Engineer: The target is a PepSY domain-containing protein from Sulfurihydrogenibium sp.

Target sequence: MIAQIFNNMQFKLKNLARSKFYERKIFRMAEEITKRLIANQVNYDFMFSDNAVYIEELDKSGRVVEVVKLDLNTGEYVVMDLEKYLKGGY

Starting antibody Fv: VH: QVQLVQSGAEVKKPGSSVKVSCKASGGSLRRTSVSWVRQAPGQGLEWMGGIIPIFGVANYAQKFQGRVTITADESSAYMELSSLRSEDTAVYYCATALLGYLGRSLAYWGQGTLVTVSS VL: DIQMTQSPSTLSASVGDRVTITCRASQNVYTFVAWYQQKPGKAPNLLIYKDSTLHTGVPSRFSGSGSGTEFTLTISSLQPDDLATYYCQQLNPPTTFGQGTKVEVK

Here is the predicted structure of the unmutated complex.
Amino acid sequence: MIAQIFNNMQFKLKNLARSKFYERKIFRMAEEITKRLIANQVNYDFMFSDNAVYIEELDKSGRVVEVVKLDLNTGEYVVMDLEKYLKGGY
Amino acid sequence: QVQLVQSGAEVKKPGSSVKVSCKASGGSLRRTSVSWVRQAPGQGLEWMGGIIPIFGVANYAQKFQGRVTITADESSAYMELSSLRSEDTAVYYCATALLGYLGRSLAYWGQGTLVTVSS
Amino acid sequence: DIQMTQSPSTLSASVGDRVTITCRASQNVYTFVAWYQQKPGKAPNLLIYKDSTLHTGVPSRFSGSGSGTEFTLTISSLQPDDLATYYCQQLNPPTTFGQGTKVEVK
């Protein structure tokens, strides 16, 4: 589910990332992401590393079923290989 | 390096609420995650929940769902625990994960806040 | 939730001894394990994350190993400064801690 949510907002995230005002762009990206995850009732968790955020989609048991890595500088995202991610390959 | 300074000790009655603050100094919380972990006297560590401040979105351990609220701004995070019981007597820590750490590895910890719940 | 069970609960060792602490997960946690040291009256300190990676400033006598469901923290030569309680943590959501292992000196 979260991969499609990010696909539907990818151009907005890229456009927001073009702002030279780093803190303002990060806040606006966070607003957009949060709004859509809440609106779609996605059960999720997150972590922050370097200039990226990882958004983990959880099933009803709390298991990670999909992960998106968002680059906060470019607004570009990658759907991660779940098996490799869970084994610590990233 | 971020230094986390927590609000002071509190004594509370059963049924009341407590709000513990966690302030970053020498840095910002905007590029990290903040977790809240408690430790009852003589007991181990228990994760309560966390937030990414830049996103303003929190999640909670199932045990605390409905009683805990975690919020944040640019420099501070807050944890409010309601409907307090005597078993909520514990030291409450805030902690962050920063650059180079994936997941919920907690690199920087506040000094802890003792909350005592007694009648 | 994933339970983390540490053993032993308490151990007593002499300075210079090799100390091994074990943590067992109730299901596969891959390499998503961290280890903490906590001295009396102080907050925990991160020692190791991602199973075997030492946090900055941690002495090389500390090492971690394991994967899947069984993990170990090893202190190759116990020092007086290593007297503490040690916790493992599995990092899959929701994250959970082991119950702790208290290390004492004979």

Analyst: Every structure and effect here is predicted, with no binding measurements involved.

Engineer: With each chain numbered sequentially, heavy as H: and light as L:, does H:arginine 104 to threonine in CDR-H3 disrupt association?

Analyst: The starting design has no reliable pose, so the arginine's contacts are unknown. Yes, predicted association is disrupted. The variant cannot be placed either, leaving the cause unclear. The start remains the parent, our best design so far.

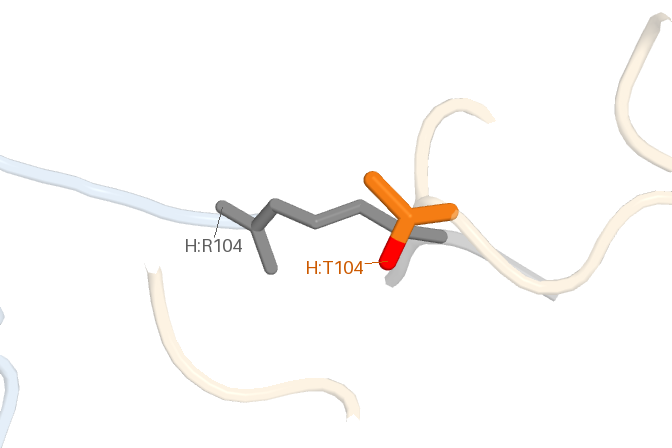
H:arginine 104 to threonine, overlaid with the old side chain gray and the new orange; target residues, otherwise blue, are too distant to appear. Here and below, any dashes link polar atoms that lie close in one sampled model; some don't hold up in repeat predictions, and the text doesn't count them.

Engineer: Is H:glycine 50 to asparagine in CDR-H2, together with H:arginine 104 to phenylalanine, likely to hurt?

Analyst: Neither original residue has known contacts. Yes, the pair likely hurts, and no dependable pose emerges to explain why. The parent stays.

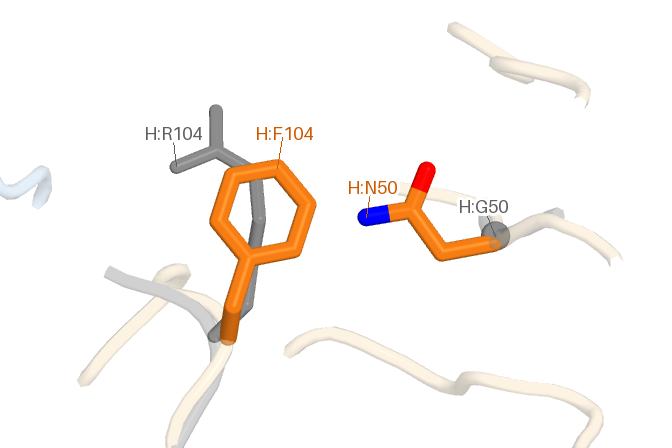
H:glycine 50 to asparagine and H:arginine 104 to phenylalanine, overlaid with no target residue nearby.

Engineer: State how H:serine 33 to phenylalanine in CDR-H1, with H:leucine 102 to isoleucine in CDR-H3, alters the interaction.

Analyst: The old contacts are again unknown. The predicted interaction is enhanced, and a credible pose appears. H:Ile102 rests against target Ser49 and Tyr54, while H:Phe33 has no consistent partner. Neither can be credited alone, and both carry forward.

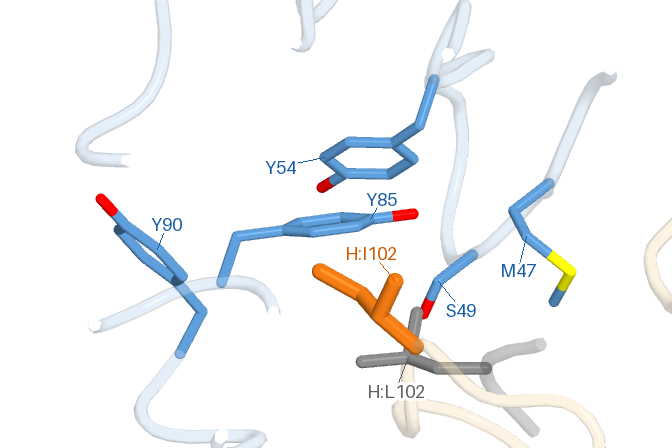
H:leucine 102 to isoleucine beside target Met47, Ser49 and Tyr54.

Engineer: Does H:glycine 100 to alanine, with H:arginine 104 to threonine, disrupt association?

Analyst: In CDR-H3, H:Gly100 grazes target Ser49 and Asp50, while H:Arg104 forms salt bridges with target Asp45 and Glu56 and lies against Met47. Yes, predicted association is severely disrupted, and the pose becomes uncertain. Losing the charge pairing is a plausible cause, though alanine's added methyl may contribute. Both are dropped.

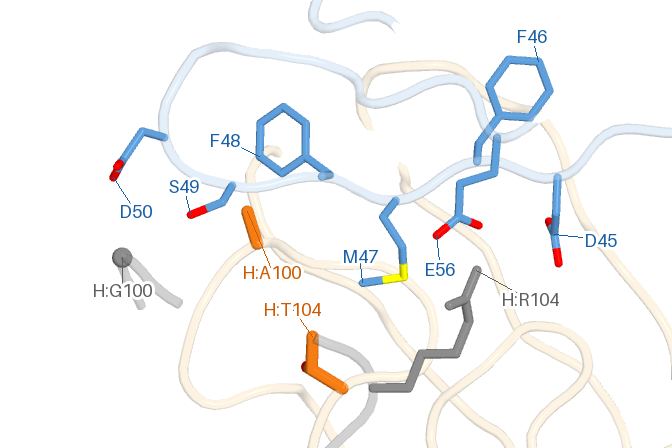
H:glycine 100 to alanine and H:arginine 104 to threonine on the parent's pose, near target Asp45, Ser49 and Glu56.

Engineer: Could L:lysine 50 to methionine in CDR-L2 hurt the interaction?

Analyst: The lysine has no stable target contact. Even so, the mutation likely hurts, and the binder's placement becomes unreliable. The contacts do not explain this. Lysine stays.

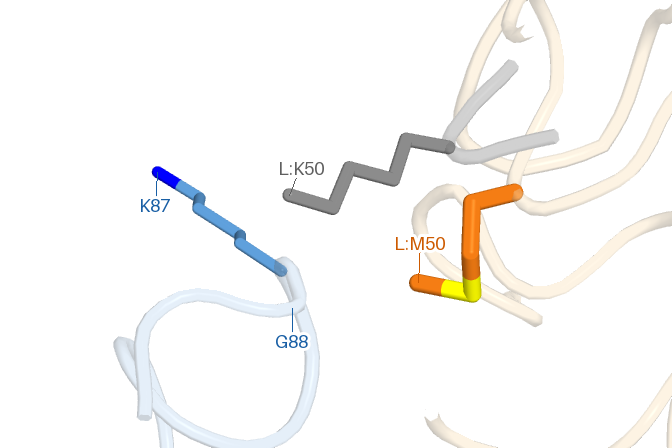
L:lysine 50 to methionine near target Lys87 and Gly88.

Engineer: How does H:isoleucine 52 to threonine in CDR-H2 alter the interaction?

Analyst: The isoleucine sits against target Phe46 and Phe48. The modelled interaction is greatly diminished, with no clear pose. Smaller, polar threonine probably covers those aromatic rings poorly, and it is not kept.

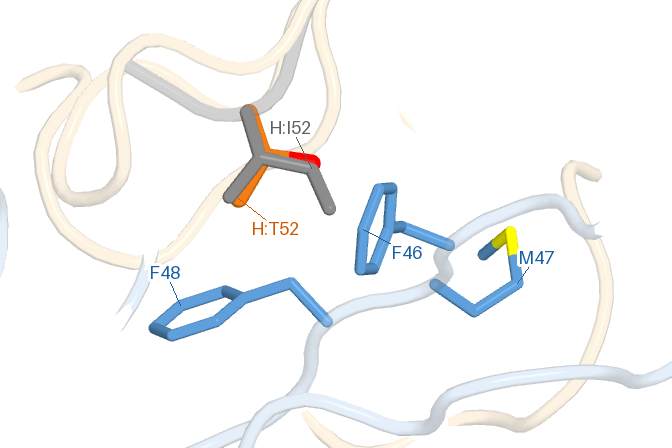
H:isoleucine 52 to threonine on the parent's pose, beside target Phe46 and Phe48.

Engineer: Against those same rings, does H:isoleucine 52 to methionine disrupt association?

Analyst: Yes, predicted association is badly disrupted, again without a trustworthy pose. Methionine is hydrophobic but longer and more flexible. Together, the two substitutions suggest that this site needs isoleucine's shape as well as its nonpolar surface. The parent is unchanged.

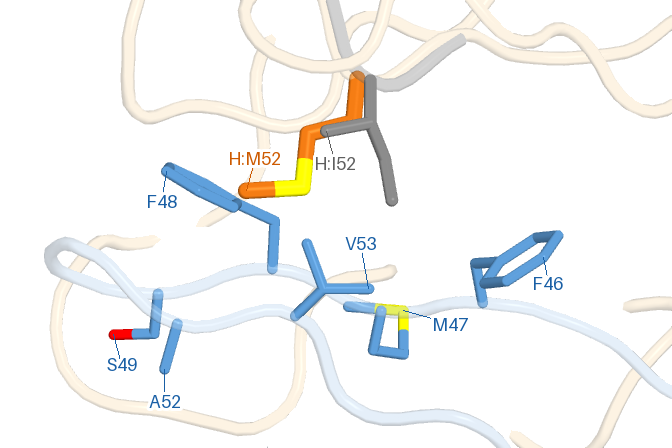
H:isoleucine 52 to methionine on the parent's pose, beside target Phe46, Phe48 and Val53.

Engineer: Is H:glycine 56 to arginine in CDR-H2 likely to hurt?

Analyst: The glycine only brushes target Phe27. Yes, it likely hurts a great deal, leaving the pose unresolved. Arginine may be too bulky beside the target helix, or the loop may need a backbone turn that favors glycine. Glycine stays.

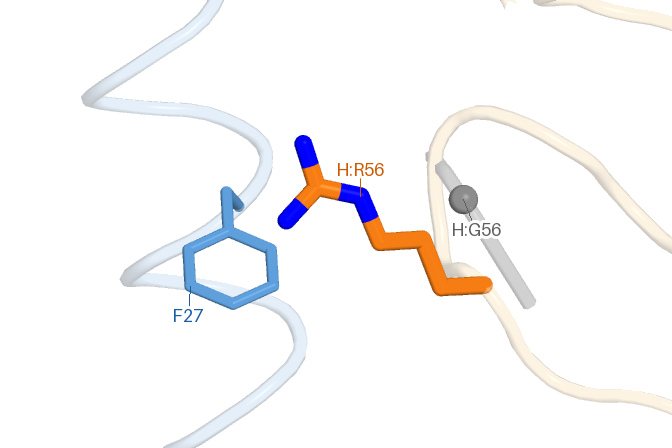
H:glycine 56 to arginine near target Phe27.

Engineer: State how L:phenylalanine 32 to tryptophan in CDR-L1 alters the interaction.

Analyst: The phenylalanine just reaches target Lys87 and Gly88. The predicted interaction is enhanced. Tryptophan presses against target Tyr85 and Leu86 and hydrogen-bonds to the Leu86 backbone, while L:Tyr30 also gains contact with that leucine. The larger ring probably fills a gap, and its NH supplies a donor that phenylalanine lacks. L:Trp32 joins the parent.

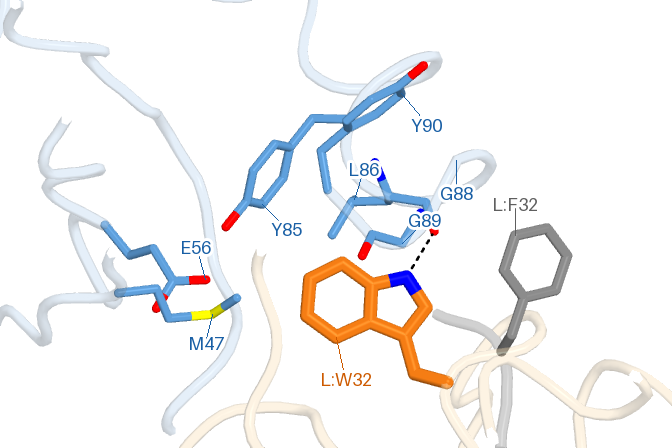
L:phenylalanine 32 to tryptophan beside target Tyr85, Leu86 and Gly88.

Engineer: Does H:tyrosine 101 to proline in CDR-H3 disrupt association?

Analyst: The tyrosine's backbone hydrogen-bonds to target Ser49. Yes, computed association is strongly disrupted, and no reliable pose remains. Proline lacks an amide hydrogen and restricts the backbone, either of which could break that bond. It is dropped.

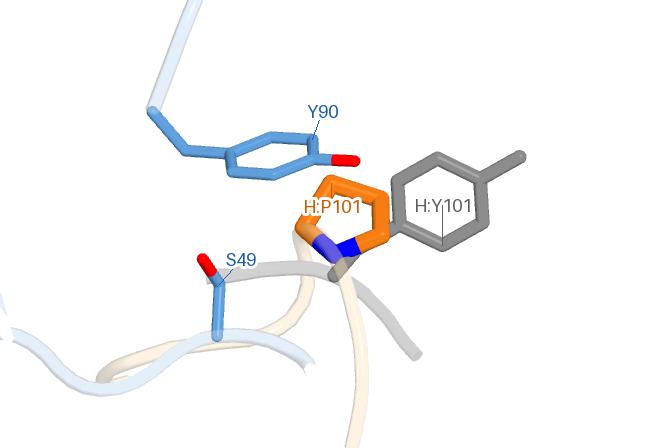
H:tyrosine 101 to proline near target Ser49 and Tyr90.

Engineer: Would H:phenylalanine 55 to glutamine in CDR-H2 hurt?

Analyst: The ring nestles between helix and sheet, among target Ala30, Ile33, Phe46, Val53 and Leu72. Yes, it likely hurts severely, and the binder cannot be placed with confidence. A polar amide presumably suits this hydrophobic pocket poorly. Phenylalanine stays.

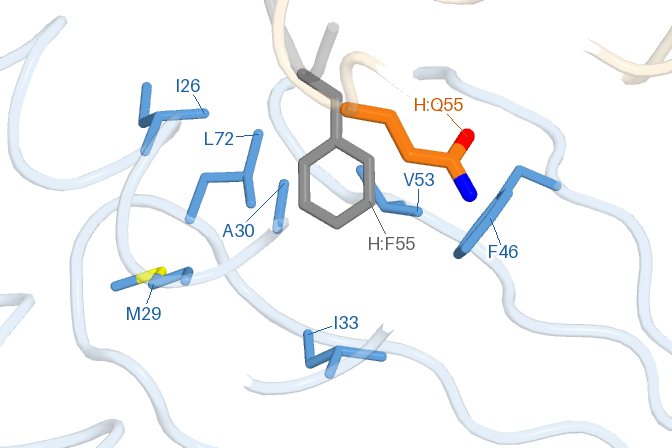
H:phenylalanine 55 to glutamine on the parent's pose, among target Ala30, Ile33, Phe46, Val53 and Leu72.

Engineer: How does L:lysine 50 to leucine alter the interaction?

Analyst: In the current parent, the lysine skims target Gly88. The predicted interaction is diminished, and leucine finds no lasting contact. Both nonpolar replacements fare worse, so charge or polarity may matter, although no salt bridge accounts for it. The parent keeps lysine.

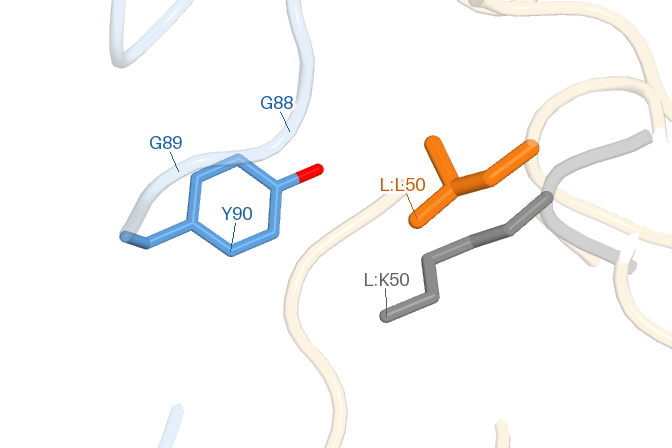
L:lysine 50 to leucine near target Gly88, Gly89 and Tyr90.

Engineer: Does H:isoleucine 102 to asparagine disrupt association?

Analyst: The isoleucine now contacts target Met47, Ser49, Tyr54, Tyr85 and Tyr90, and its backbone hydrogen-bonds to Ser49. No, predicted association is strongly promoted. Asparagine keeps the Met47 contact, and its backbone bonds to target Tyr90.

Elsewhere, H:Arg31 trades packing against target Phe48 for a salt bridge with Glu23 and a hydrogen bond to Asn73. H:Phe33 now meets target Phe48, while H:Ile52 loses contact with target Phe46 and Met47. The gain may come from this wider resettling, perhaps permitted by a more compact, polar side chain. H:Asn102 carries forward.

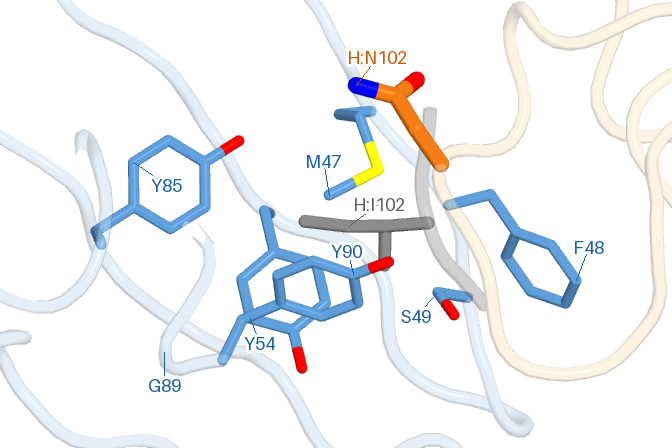
H:isoleucine 102 to asparagine among target Met47, Ser49, Tyr54 and Tyr90.

Engineer: Is L:proline 93 to aspartate in CDR-L3 likely to hurt?

Analyst: The proline lies against target Asp45, Glu56 and Val64. Yes, it likely hurts greatly, with no convincing pose left. The two acidic residues probably repel aspartate, and the loop may also miss proline's rigidity. Proline stays.

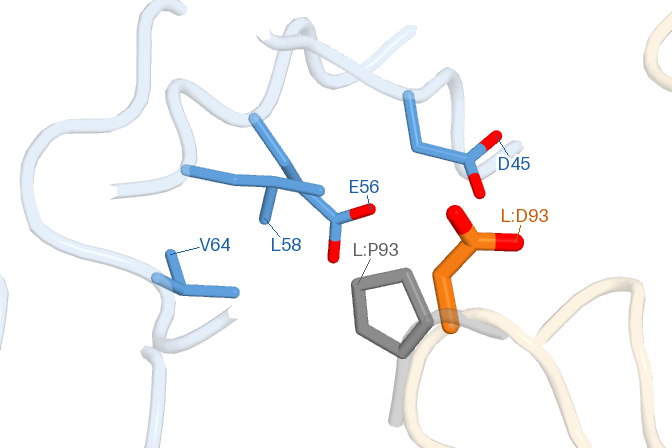
L:proline 93 to aspartate on the parent's pose, beside target Asp45, Glu56 and Val64.

Engineer: State how L:tyrosine 30 to valine in CDR-L1 alters the interaction.

Analyst: The tyrosine leans on target Leu86 and Lys87. The modelled interaction is sharply diminished, and the pose becomes doubtful. Valine is probably too short to reach that helix end, so tyrosine is retained.

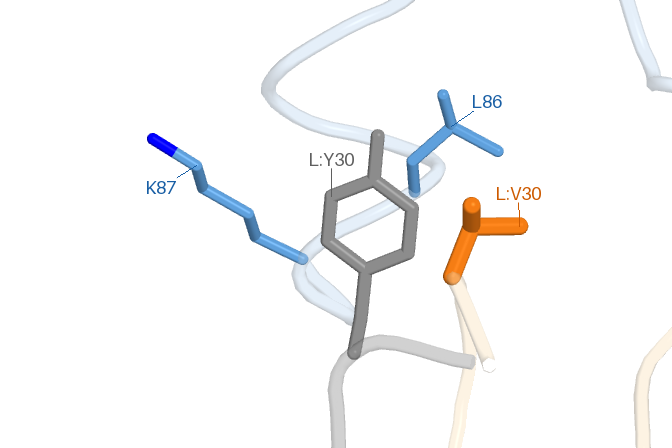
L:tyrosine 30 to valine on the parent's pose, beside target Leu86 and Lys87.

Engineer: Which design is best overall?

Analyst: The one carrying H:Phe33, H:Asn102 and L:Trp32, which has a confidently modelled interface and is predicted to be far better than the start.

Its sequence: VH: QVQLVQSGAEVKKPGSSVKVSCKASGGSLRRTFVSWVRQAPGQGLEWMGGIIPIFGVANYAQKFQGRVTITADESSAYMELSSLRSEDTAVYYCATALLGYNGRSLAYWGQGTLVTVSS VL: DIQMTQSPSTLSASVGDRVTITCRASQNVYTWVAWYQQKPGKAPNLLIYKDSTLHTGVPSRFSGSGSGTEFTLTISSLQPDDLATYYCQQLNPPTTFGQGTKVEVK

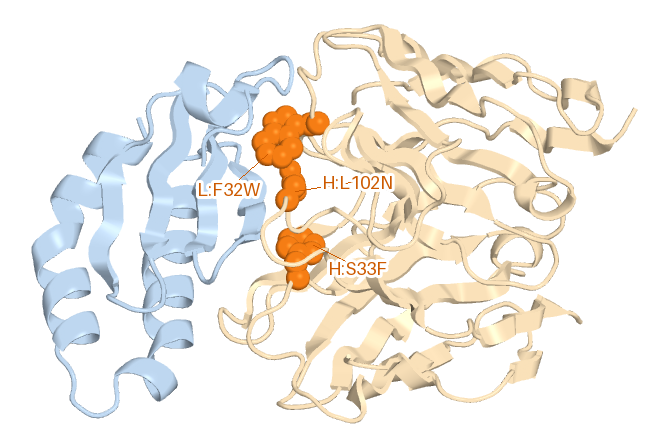
The whole final complex, with the target pale blue, the binder pale orange and side chains that differ from the start as orange spheres.

Engineer: What does this target want from a binder?

Analyst: The predictions favor closely fitted hydrophobic side chains, with H:Phe55 in the pocket between helix and sheet, and H:Ile52 and H:Phe33 against target Phe48. In CDR-H3, the backbones of H:Tyr101, H:Asn102 and H:Gly103 bond to target Ser49, Tyr90 and Phe48 respectively, and asparagine is preferred to isoleucine at H:102. Large aromatics, L:Tyr30 and L:Trp32, cover the target's tail from Leu86 onward.

The favored design also meets acidic patches with positive charge. H:Arg104 pairs with target Asp45 and Glu56, and H:Arg30 and H:Arg31 with target Glu23, though those two arginines are untested by mutation.

The predictions argue against polar replacements at H:52 or H:55, methionine at H:52, arginine at H:56, proline at H:101 and removing H:Arg104. On the light chain, they disfavor an acid at L:93, a small side chain at L:30 and nonpolar replacements for L:Lys50.